# Reading a nanobody interface on a bacterial nucleotidyltransferase

## The starting design

The starting design is a nanobody (VHH) that sits against a bacterial nucleotidyltransferase family protein, mainly through its CDR2 and CDR3 loops.

Target: MINPMLKVPRDKLPEFCRAHHILELAVFGSATRADFRPDESDVDLLVTFDPEAKFGLLAYGRIARELSELFGRRVDLVEKKGLKPAVRESVLGTEEILYAK

Starting nanobody: QVQLVQSGGGLVQAGGSLRLSCAASVRTFSNYVYGWYRQAPGKQRELVADIFPDGGARYADSGKGRFTISRDNAKNTVYLQMNRLKPEDTAVYYCHAKLLGVLGAEAWGQGTQVTVSS

Folding the sequences together gives this model.
């Protein structure tokens, strides 16, 4: 359940995701709990990119920055494939989908 | 692991300027988002500014127009230039680094006191 105090940019998110070859974007962590603090909490986002897309660090950094602008707060952008096995189960237990292709 | 070493704080009169520095001990300095946070007594830590690998910077409203964050990839150093300082800017300032794409890969600097006298 996404905390209702989180303002999700639903009108802009699908175009953004398509333009950046994002197959799935989800929120996890505090933004999926009642203890989310709208004025203090970062937004943890879990991303899956098209495996055929190629882009470098600068593009990944730009995507993270633009998502922070869209959400109006700092976004911690984490790739799903980069999760360690032990952490993976914890994260996927709280995941809420924002966009899926 | 990342170590962040801060310098440049101190006491300054209102209207003055300070530059904070944060040297990072990393192999790939450019892979991180760097930020400056501050915490005044009795308040929660708040973002002041951050700077992304593409060079794009974001600023909190409290310092917008007065503060400038920058990064020098050759020196592995992040700066916060603070101009037209106000007593409200008095706080401990912390440098922060977050490795993009990796959960939990972050570090904080030791903190430096900035005190602005009226």
């Amino acid at each position: 359940m996404i905390n209702p105090m989180l303002k999700v940019p639903r009108d802009k998110l699908p175009e953004f995701c398509r333009a950046h070859h994002i197959l799935e974007l989800a929120v996890f962590g505090s933004a999926t709990r009642a203890d989310f603090r709208p004025d203090e909490s970062d937004v943890d986002l879990l991303v899956t990119f098209d495996p055929e897309a190629k882009f470098g660090l600068l593009a990944y950094g730009r995507i993270a920055r633009e998502l922070s602008e869209l959400f109006g707060r700092r976004v911690d952008l984490v790739e799903k494939k980069g999760l360690k096995p032990a952490v993976r189960e914890s994260v996927l237990g709280t995941e809420e989908i924002l966009y899926a292709k | 692991q990342v170590q962040l070493v801060q310098s440049g704080g101190g006491l300054v009169q209102a209207g003055g300027s300070l530059r904070l520095s944060c040297a990072a001990s990393v192999r790939t300095f450019s892979n991180y988002v760097y930020g400056w946070y501050r915490q005044a007594p009795g308040k929660q830590r708040e973002l002041v500014a951050d700077i992304f690998p593409d060079g794009g910077a974001r600023y909190a409203d409290s310092g917008k127009g007065r503060f400038t964050i920058s990064r020098d990839n050759a020196k592995n150093t992040v700066y916060l230039q603070m101009n037209r300082l106000k007593p409200e800017d008095t706080a401990v300032y912390y440098c922060h680094a977050k490795l993009l794409g990796v959960l939990g890969a972050e570090a904080w600097g030791q903190g430096t006191q900035v005190t602005v006298s009226s």

Residues are numbered sequentially along each chain, without an antibody numbering scheme. All structures and binding effects here are computed, and none has been checked by experiment.

CDR2 lies along the target's helical stretch from Leu57 to Ser68. CDR3 reaches the target's strand around Asp76 to Val78 and the hydrophobic residues nearby. The binder's Tyr37 and His96 hydrogen-bond to Arg74, in a target loop. Each step mutates the incumbent, the best design so far, and is judged against it.

## CDR2, CDR3 and the surface around Arg74

Q: What does D54S, in CDR2, do to the starting design?

A: It is predicted to impair binding sharply. The binder's Asp54 rests against the target's Arg62 and forms a salt bridge with Arg65. Serine is shorter and uncharged, so it probably cannot satisfy this basic patch. The variant has no reliable placement, and the starting design stays.

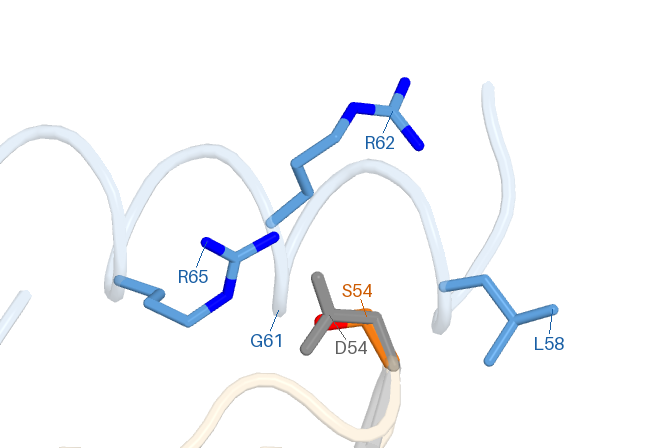
D54S laid onto the earlier pose near target Arg62 and Arg65, with the old side chain gray, the new one orange and target residues blue. These views use one predicted model apiece and draw its polar contacts as dashes; the description keeps to bonds found in a majority of the models.

Q: How does L103G, in CDR3, fare?

A: This mutation is expected to hurt. The binder's Leu103 nestles among the target's Phe28, Val78, Leu83 and Val87, whereas the glycine variant cannot be positioned with confidence. Removing the side chain likely leaves that hydrophobic patch uncovered and loosens the loop.

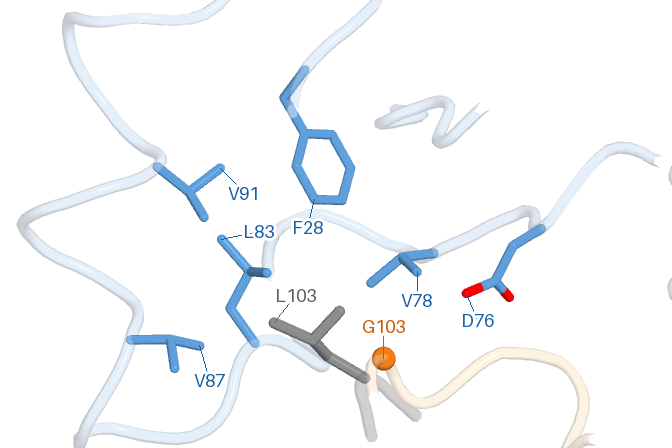
L103G with target Phe28, Val78, Leu83 and Val87.

Q: What follows from H96D, at the base of CDR3?

A: Binding is predicted to improve greatly. The hydrogen bond from the binder's His96 to the target's Arg74 becomes a salt bridge from Asp96. The binder's Asp50 also gains a salt bridge with Arg74, while its Arg58 settles against target Arg65 and comes near Arg74's like charge. Surrounding Arg74 with carboxylates seems to outweigh that repulsion. H96D is carried forward in the new incumbent.

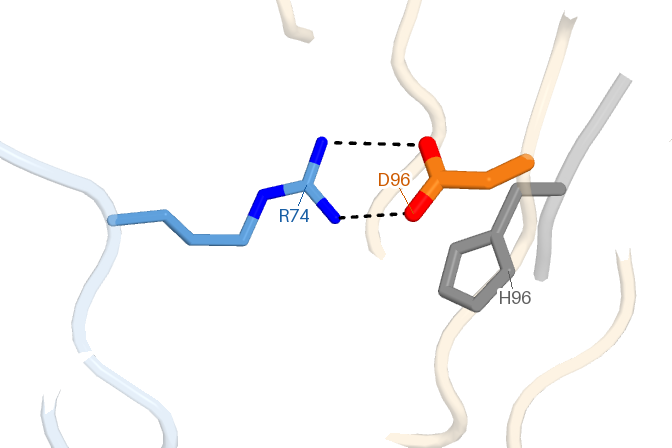
H96D beside target Arg74.

Q: How does L103P, in CDR3, compare with this incumbent?

A: It is expected to help. In the incumbent, the binder's Leu103 leans only on the target's Phe28, and Pro103 sits against Val78 instead. Proline offers a compact nonpolar surface and restricts the backbone, which may steady the loop beside the target strand. The incumbent now carries H96D/L103P.

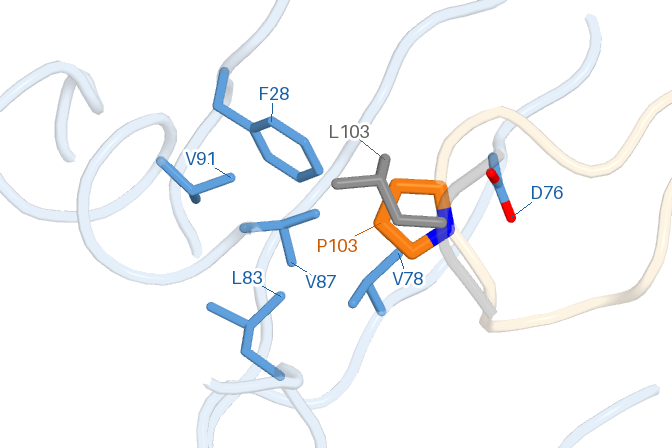
L103P with target Phe28, Val78 and their neighbors.

## CDR1 and the contacts along the helix

Q: What happens with G35F/P103T, spanning CDR1 and CDR3?

A: Together they are predicted to impair binding severely. The binder's Gly35 only grazes target Arg74, and Pro103 lies against target Val78. The variant has no dependable pose. Phenylalanine might crowd Arg74, and threonine gives up proline's ring, but the loss cannot be assigned to either mutation. Neither is kept.

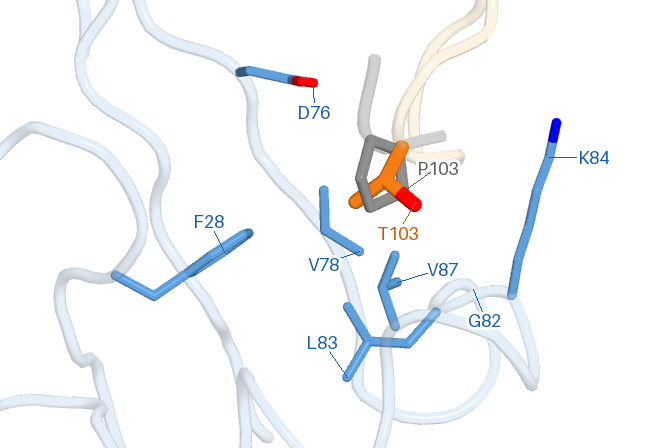
P103T with target Phe28, Val78, Leu83 and Val87.

Q: What is the effect of P53I, in CDR2?

A: It is expected to hurt considerably. Like the proline, binder Ile53 contacts the target's Leu57 and Gly61, so the changes lie elsewhere. The binder's Phe52 gains contact with target Arg74, but Val33 loses its contact and Asp50 its salt bridge there. Binder Asp54 also leaves target Gly61. Proline may hold CDR2 in a shape that serves these neighbors.

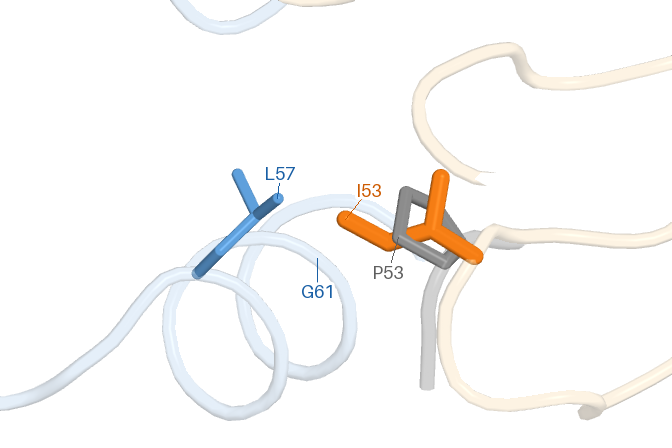
P53I against target Leu57 and Gly61.

Q: Where does L99P, in CDR3, leave the design?

A: The mutation is predicted to impair binding, and the incumbent stands. Whether leucine or proline, binder residue 99 hardly reaches the target's Asp76, so the contacts do not explain the result.

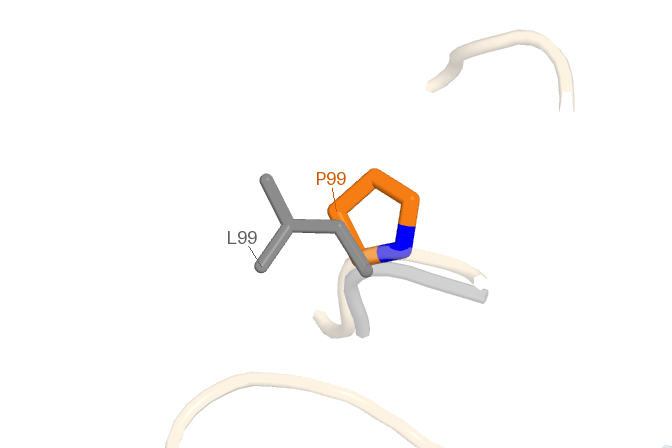
L99P, with no target residue close enough to be drawn.

Q: What comes of R58K, in CDR2?

A: A large loss in binding is predicted. The binder's Arg58 lies along the target's Arg65, Ser68 and Glu69, close to the like charge of Arg74. Lysine keeps the positive charge, yet the variant's position becomes uncertain. Arginine's reach and broad, flat guanidinium group may matter more than charge alone.

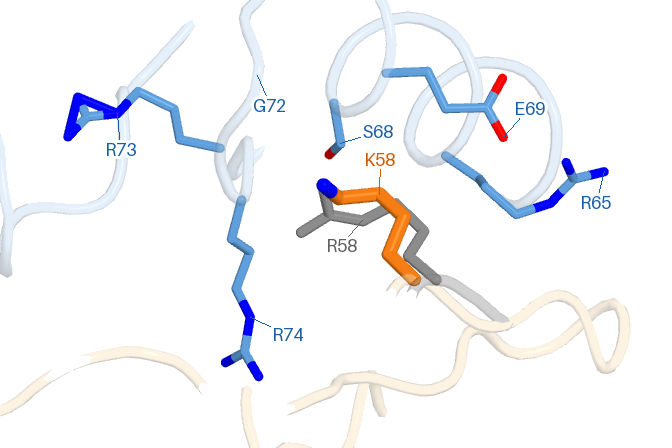
R58K near target Arg65, Ser68, Glu69 and Arg74.

Q: How does F52Y/L100I, in CDR2 and CDR3, perform?

A: The pair is expected to hurt badly. Binder Tyr52 keeps phenylalanine's contacts with target Ala64 and Arg65 and adds a hydrogen bond to Ser68. Binder Ile100 keeps leucine's contact with target Tyr60 but loses Ala64. The binder's Arg45 gains a backbone hydrogen bond to target Glu40, while Pro53 and Asp54 both part from target Gly61. A poorer fit along the helix may outweigh the new hydrogen bonds, though neither mutation is tested alone.

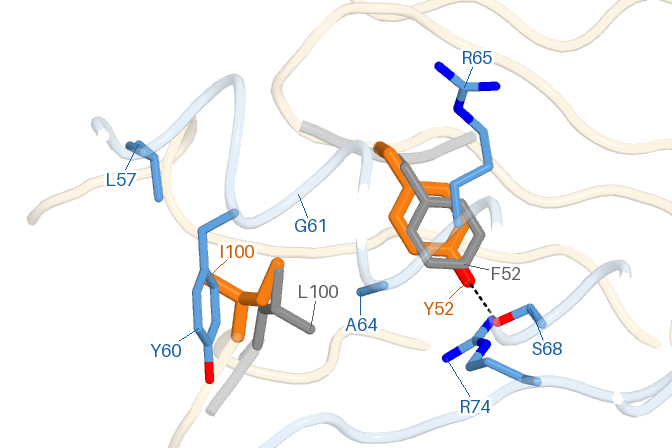
F52Y/L100I with target Tyr60, Gly61, Ala64, Arg65 and Ser68.

Q: What does R58F do in CDR2?

A: It is predicted to impair binding heavily, and no convincing pose emerges. Phenylalanine would remove the like charge near target Arg74, but it also replaces the long, polar side chain that spans target Arg65, Ser68 and Glu69. A flat ring is apparently no substitute on this polar surface.

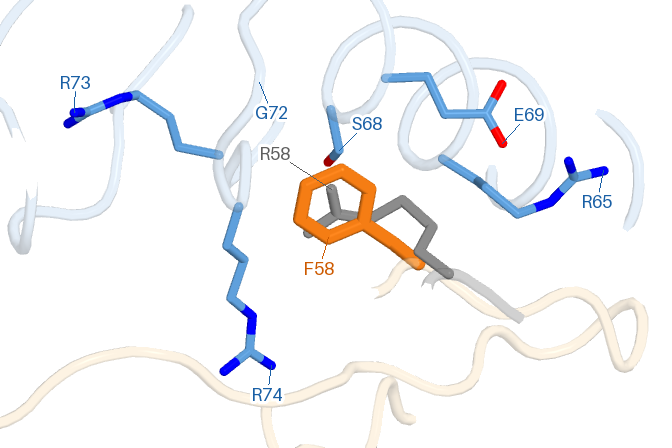
R58F near target Arg65, Ser68, Glu69 and Arg74.

Q: And G35L, in CDR1?

A: This is expected to hurt a great deal. The binder's Gly35 makes only glancing contact with target Arg74, and with leucine there the complex cannot be modeled reliably. A bulky side chain may take up the room Arg74 needs, a reading that also fits the earlier variant containing Phe35.

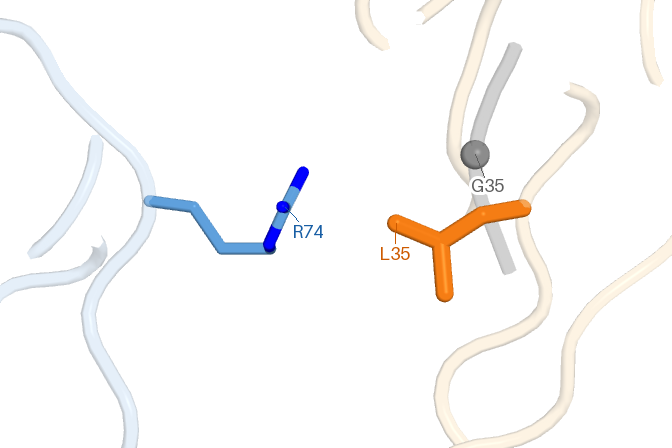
G35L beside target Arg74.

## The target strand and the charged contacts

Q: What results from G101S, in CDR3?

A: Binding is predicted to be strongly impaired. The binder's Gly101 uses its backbone to hydrogen-bond to the target's Asp76 and to the backbone of Leu77. The serine variant has no trustworthy placement. This close approach to the strand may need glycine's small size or its unusual backbone freedom.

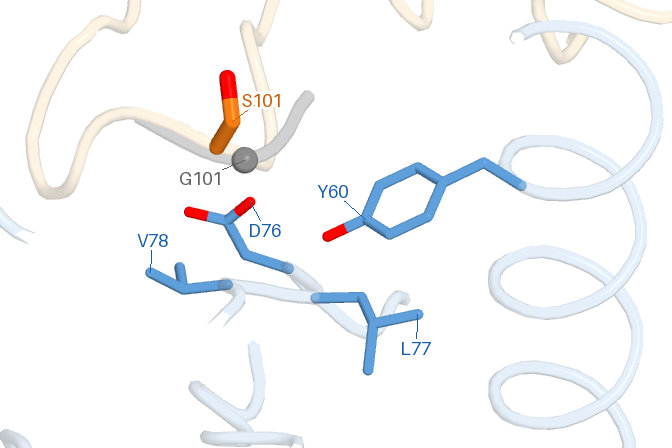
G101S laid onto the earlier pose beside target Asp76, Leu77 and Val78.

Q: How does P103A, in CDR3, turn out?

A: It is expected to hurt. Where the binder's Pro103 rests on target Val78, alanine merely brushes Phe28, Asp76 and Val78. As with glycine earlier, there is probably too little nonpolar surface, and proline's restraint on the loop is gone too.

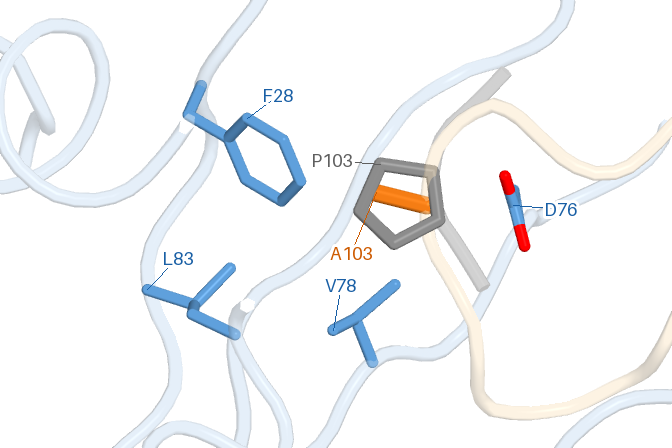
P103A with target Phe28, Asp76, Val78 and Leu83.

Q: What about D54N, in CDR2?

A: The mutation is predicted to impair binding greatly. The binder's Asp54 contacts target Gly61, Arg62 and Arg65, with a salt bridge to Arg65. Asparagine has nearly the same shape but no charge, and the variant finds no well-defined pose. Together with D54S, this suggests that the negative charge itself matters.

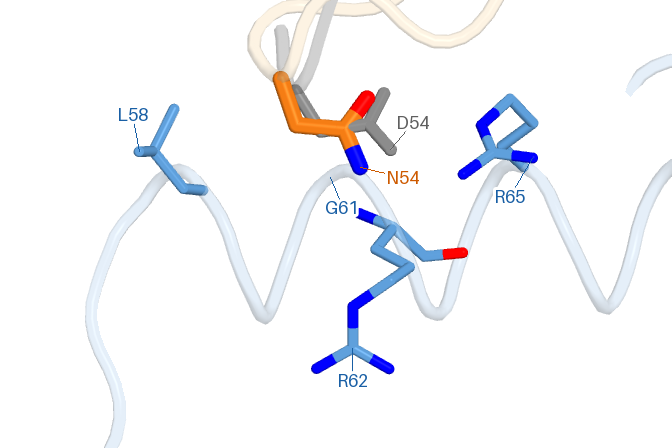
D54N laid onto the earlier pose near target Gly61, Arg62 and Arg65.

Q: What does D96L bring to CDR3?

A: It is expected to hurt severely. Leucine cannot make the salt bridge that binder Asp96 forms with target Arg74, and the variant's placement is unreliable. Since aspartate also outperforms histidine here, charge pairing is the likeliest explanation.

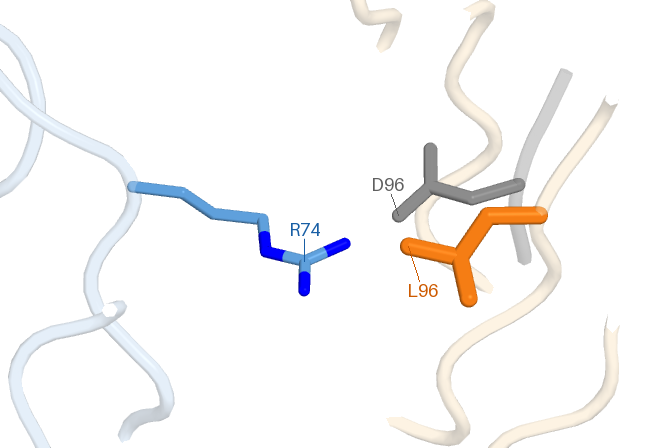
D96L beside target Arg74.

Q: How does K98R, in CDR3, affect the design?

A: It is predicted to impair binding substantially. The binder's Lys98 forms a salt bridge with target Asp42 and lies against Asp76. Arginine keeps these contacts and adds a salt bridge to Asp76, but it also brings positive charge close to target Arg74. Meanwhile, binder Asp54 loses contact with target Gly61. The repulsion and altered fit may cost more than the added bridge provides.

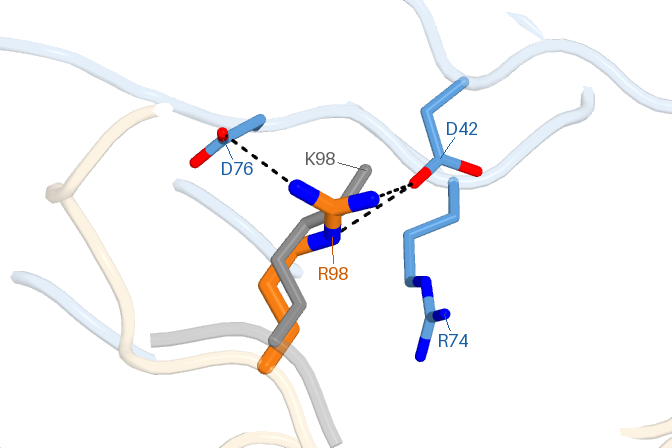
K98R among target Asp42, Arg74 and Asp76.

Q: What is the outcome of D50Y, in CDR2?

A: It is expected to hurt markedly. The binder's Asp50 presses against target Arg74 and forms a salt bridge with it, while the tyrosine variant cannot be placed with any certainty. Tyrosine removes the charge and adds bulk, and either could disturb the space that receives Arg74.

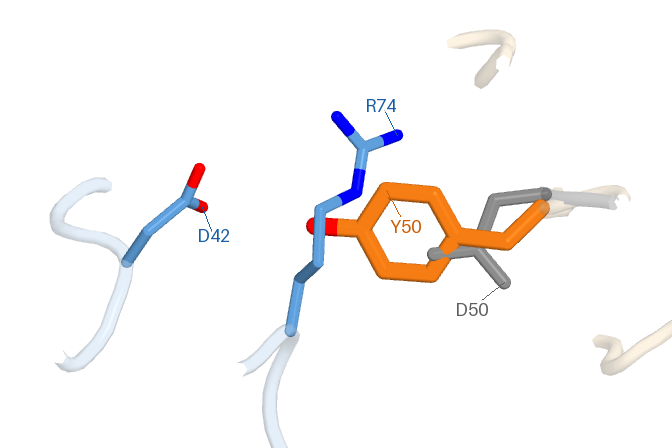
D50Y laid onto the earlier pose near target Asp42 and Arg74.

Q: How does R58Q, in CDR2, compare?

A: This mutation is predicted to impair binding sharply, leaving the pose unresolved. Glutamine is polar, but shorter than arginine and neutral. With lysine and phenylalanine also faring poorly, binder Arg58's fit along target Arg65, Ser68 and Glu69 seems to depend on its particular combination of length, shape and charge.

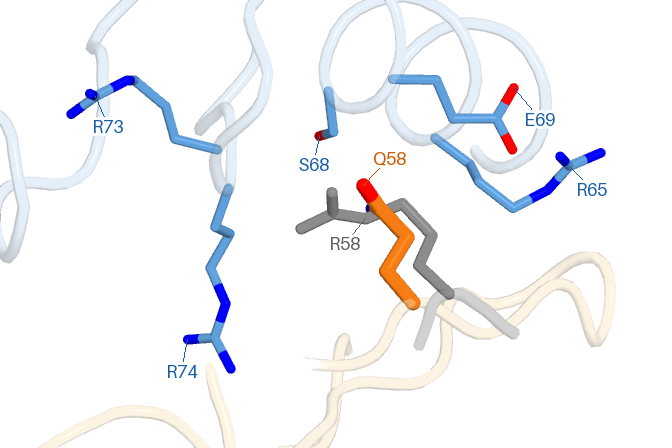
R58Q near target Arg65, Ser68, Glu69 and Arg74.

Q: What happens with Y34G/L99P, in CDR1 and CDR3?

A: The pair is predicted to improve binding and becomes the incumbent. Both before and after, binder residue 34 only skims target Arg74, and residue 99 only skims target Asp76. The contacts therefore offer no explanation. L99P alone is expected to hurt on the same incumbent, so the gain appears to require Y34G. Whether Y34G would help without Pro99 is untested.

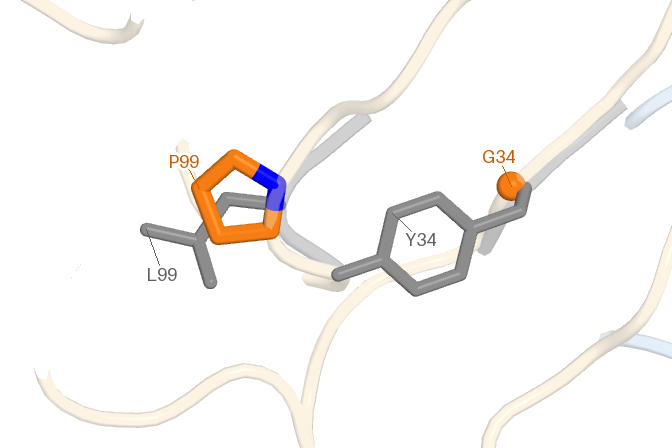
Y34G/L99P, with no target residue close enough to be drawn.

## The interface as a whole

The best design carries Y34G/H96D/L99P/L103P. It is predicted to bind far better than the starting nanobody, and its interface is modeled with confidence.

Final nanobody: QVQLVQSGGGLVQAGGSLRLSCAASVRTFSNYVGGWYRQAPGKQRELVADIFPDGGARYADSGKGRFTISRDNAKNTVYLQMNRLKPEDTAVYYCDAKPLGVPGAEAWGQGTQVTVSS

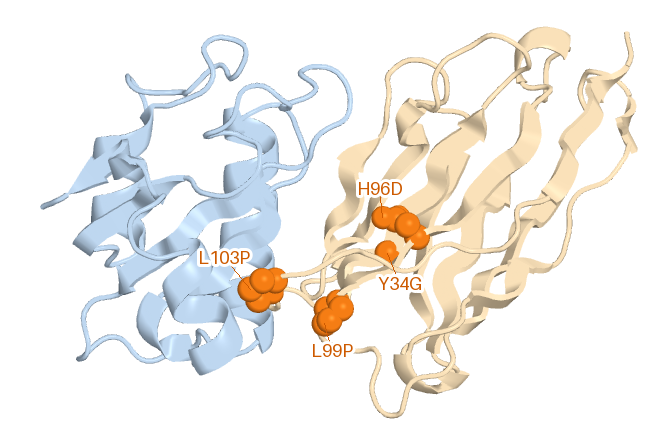
The final complex, with the target pale blue, the binder pale orange and the side chains that differ from the start as orange spheres.

The predictions favor acidic side chains facing the target's arginines. Binder Asp50 and Asp96 pair with Arg74, with Val33 alongside, and binder Asp54 pairs with Arg65. Glycine at binder position 35 appears to leave the room Arg74 needs.

Along the target helix, they favor keeping the binder's Pro53 against Leu57 and Gly61, and its Arg58 against Arg65 and Ser68. Binder Phe52 and Leu100 cover Ala64 and its neighbors, although these two are only tested together.

At the target strand, they favor binder Gly101 for backbone hydrogen bonds, a compact nonpolar proline at 103 against Val78, and lysine at 98, which pairs with Asp76 in the final design. Gly34 with Pro99 is also favored, for reasons the contacts do not reveal.

The changes to avoid, according to the predictions, are neutralizing the binder's aspartates at 50, 54 or 96, adding bulk at 35 or 101, and trimming 103 to alanine or glycine. Even conservative swaps between lysine and arginine at 58 or 98 are disfavored, and a new hydrogen bond or salt bridge is not expected to be enough when the surrounding fit suffers.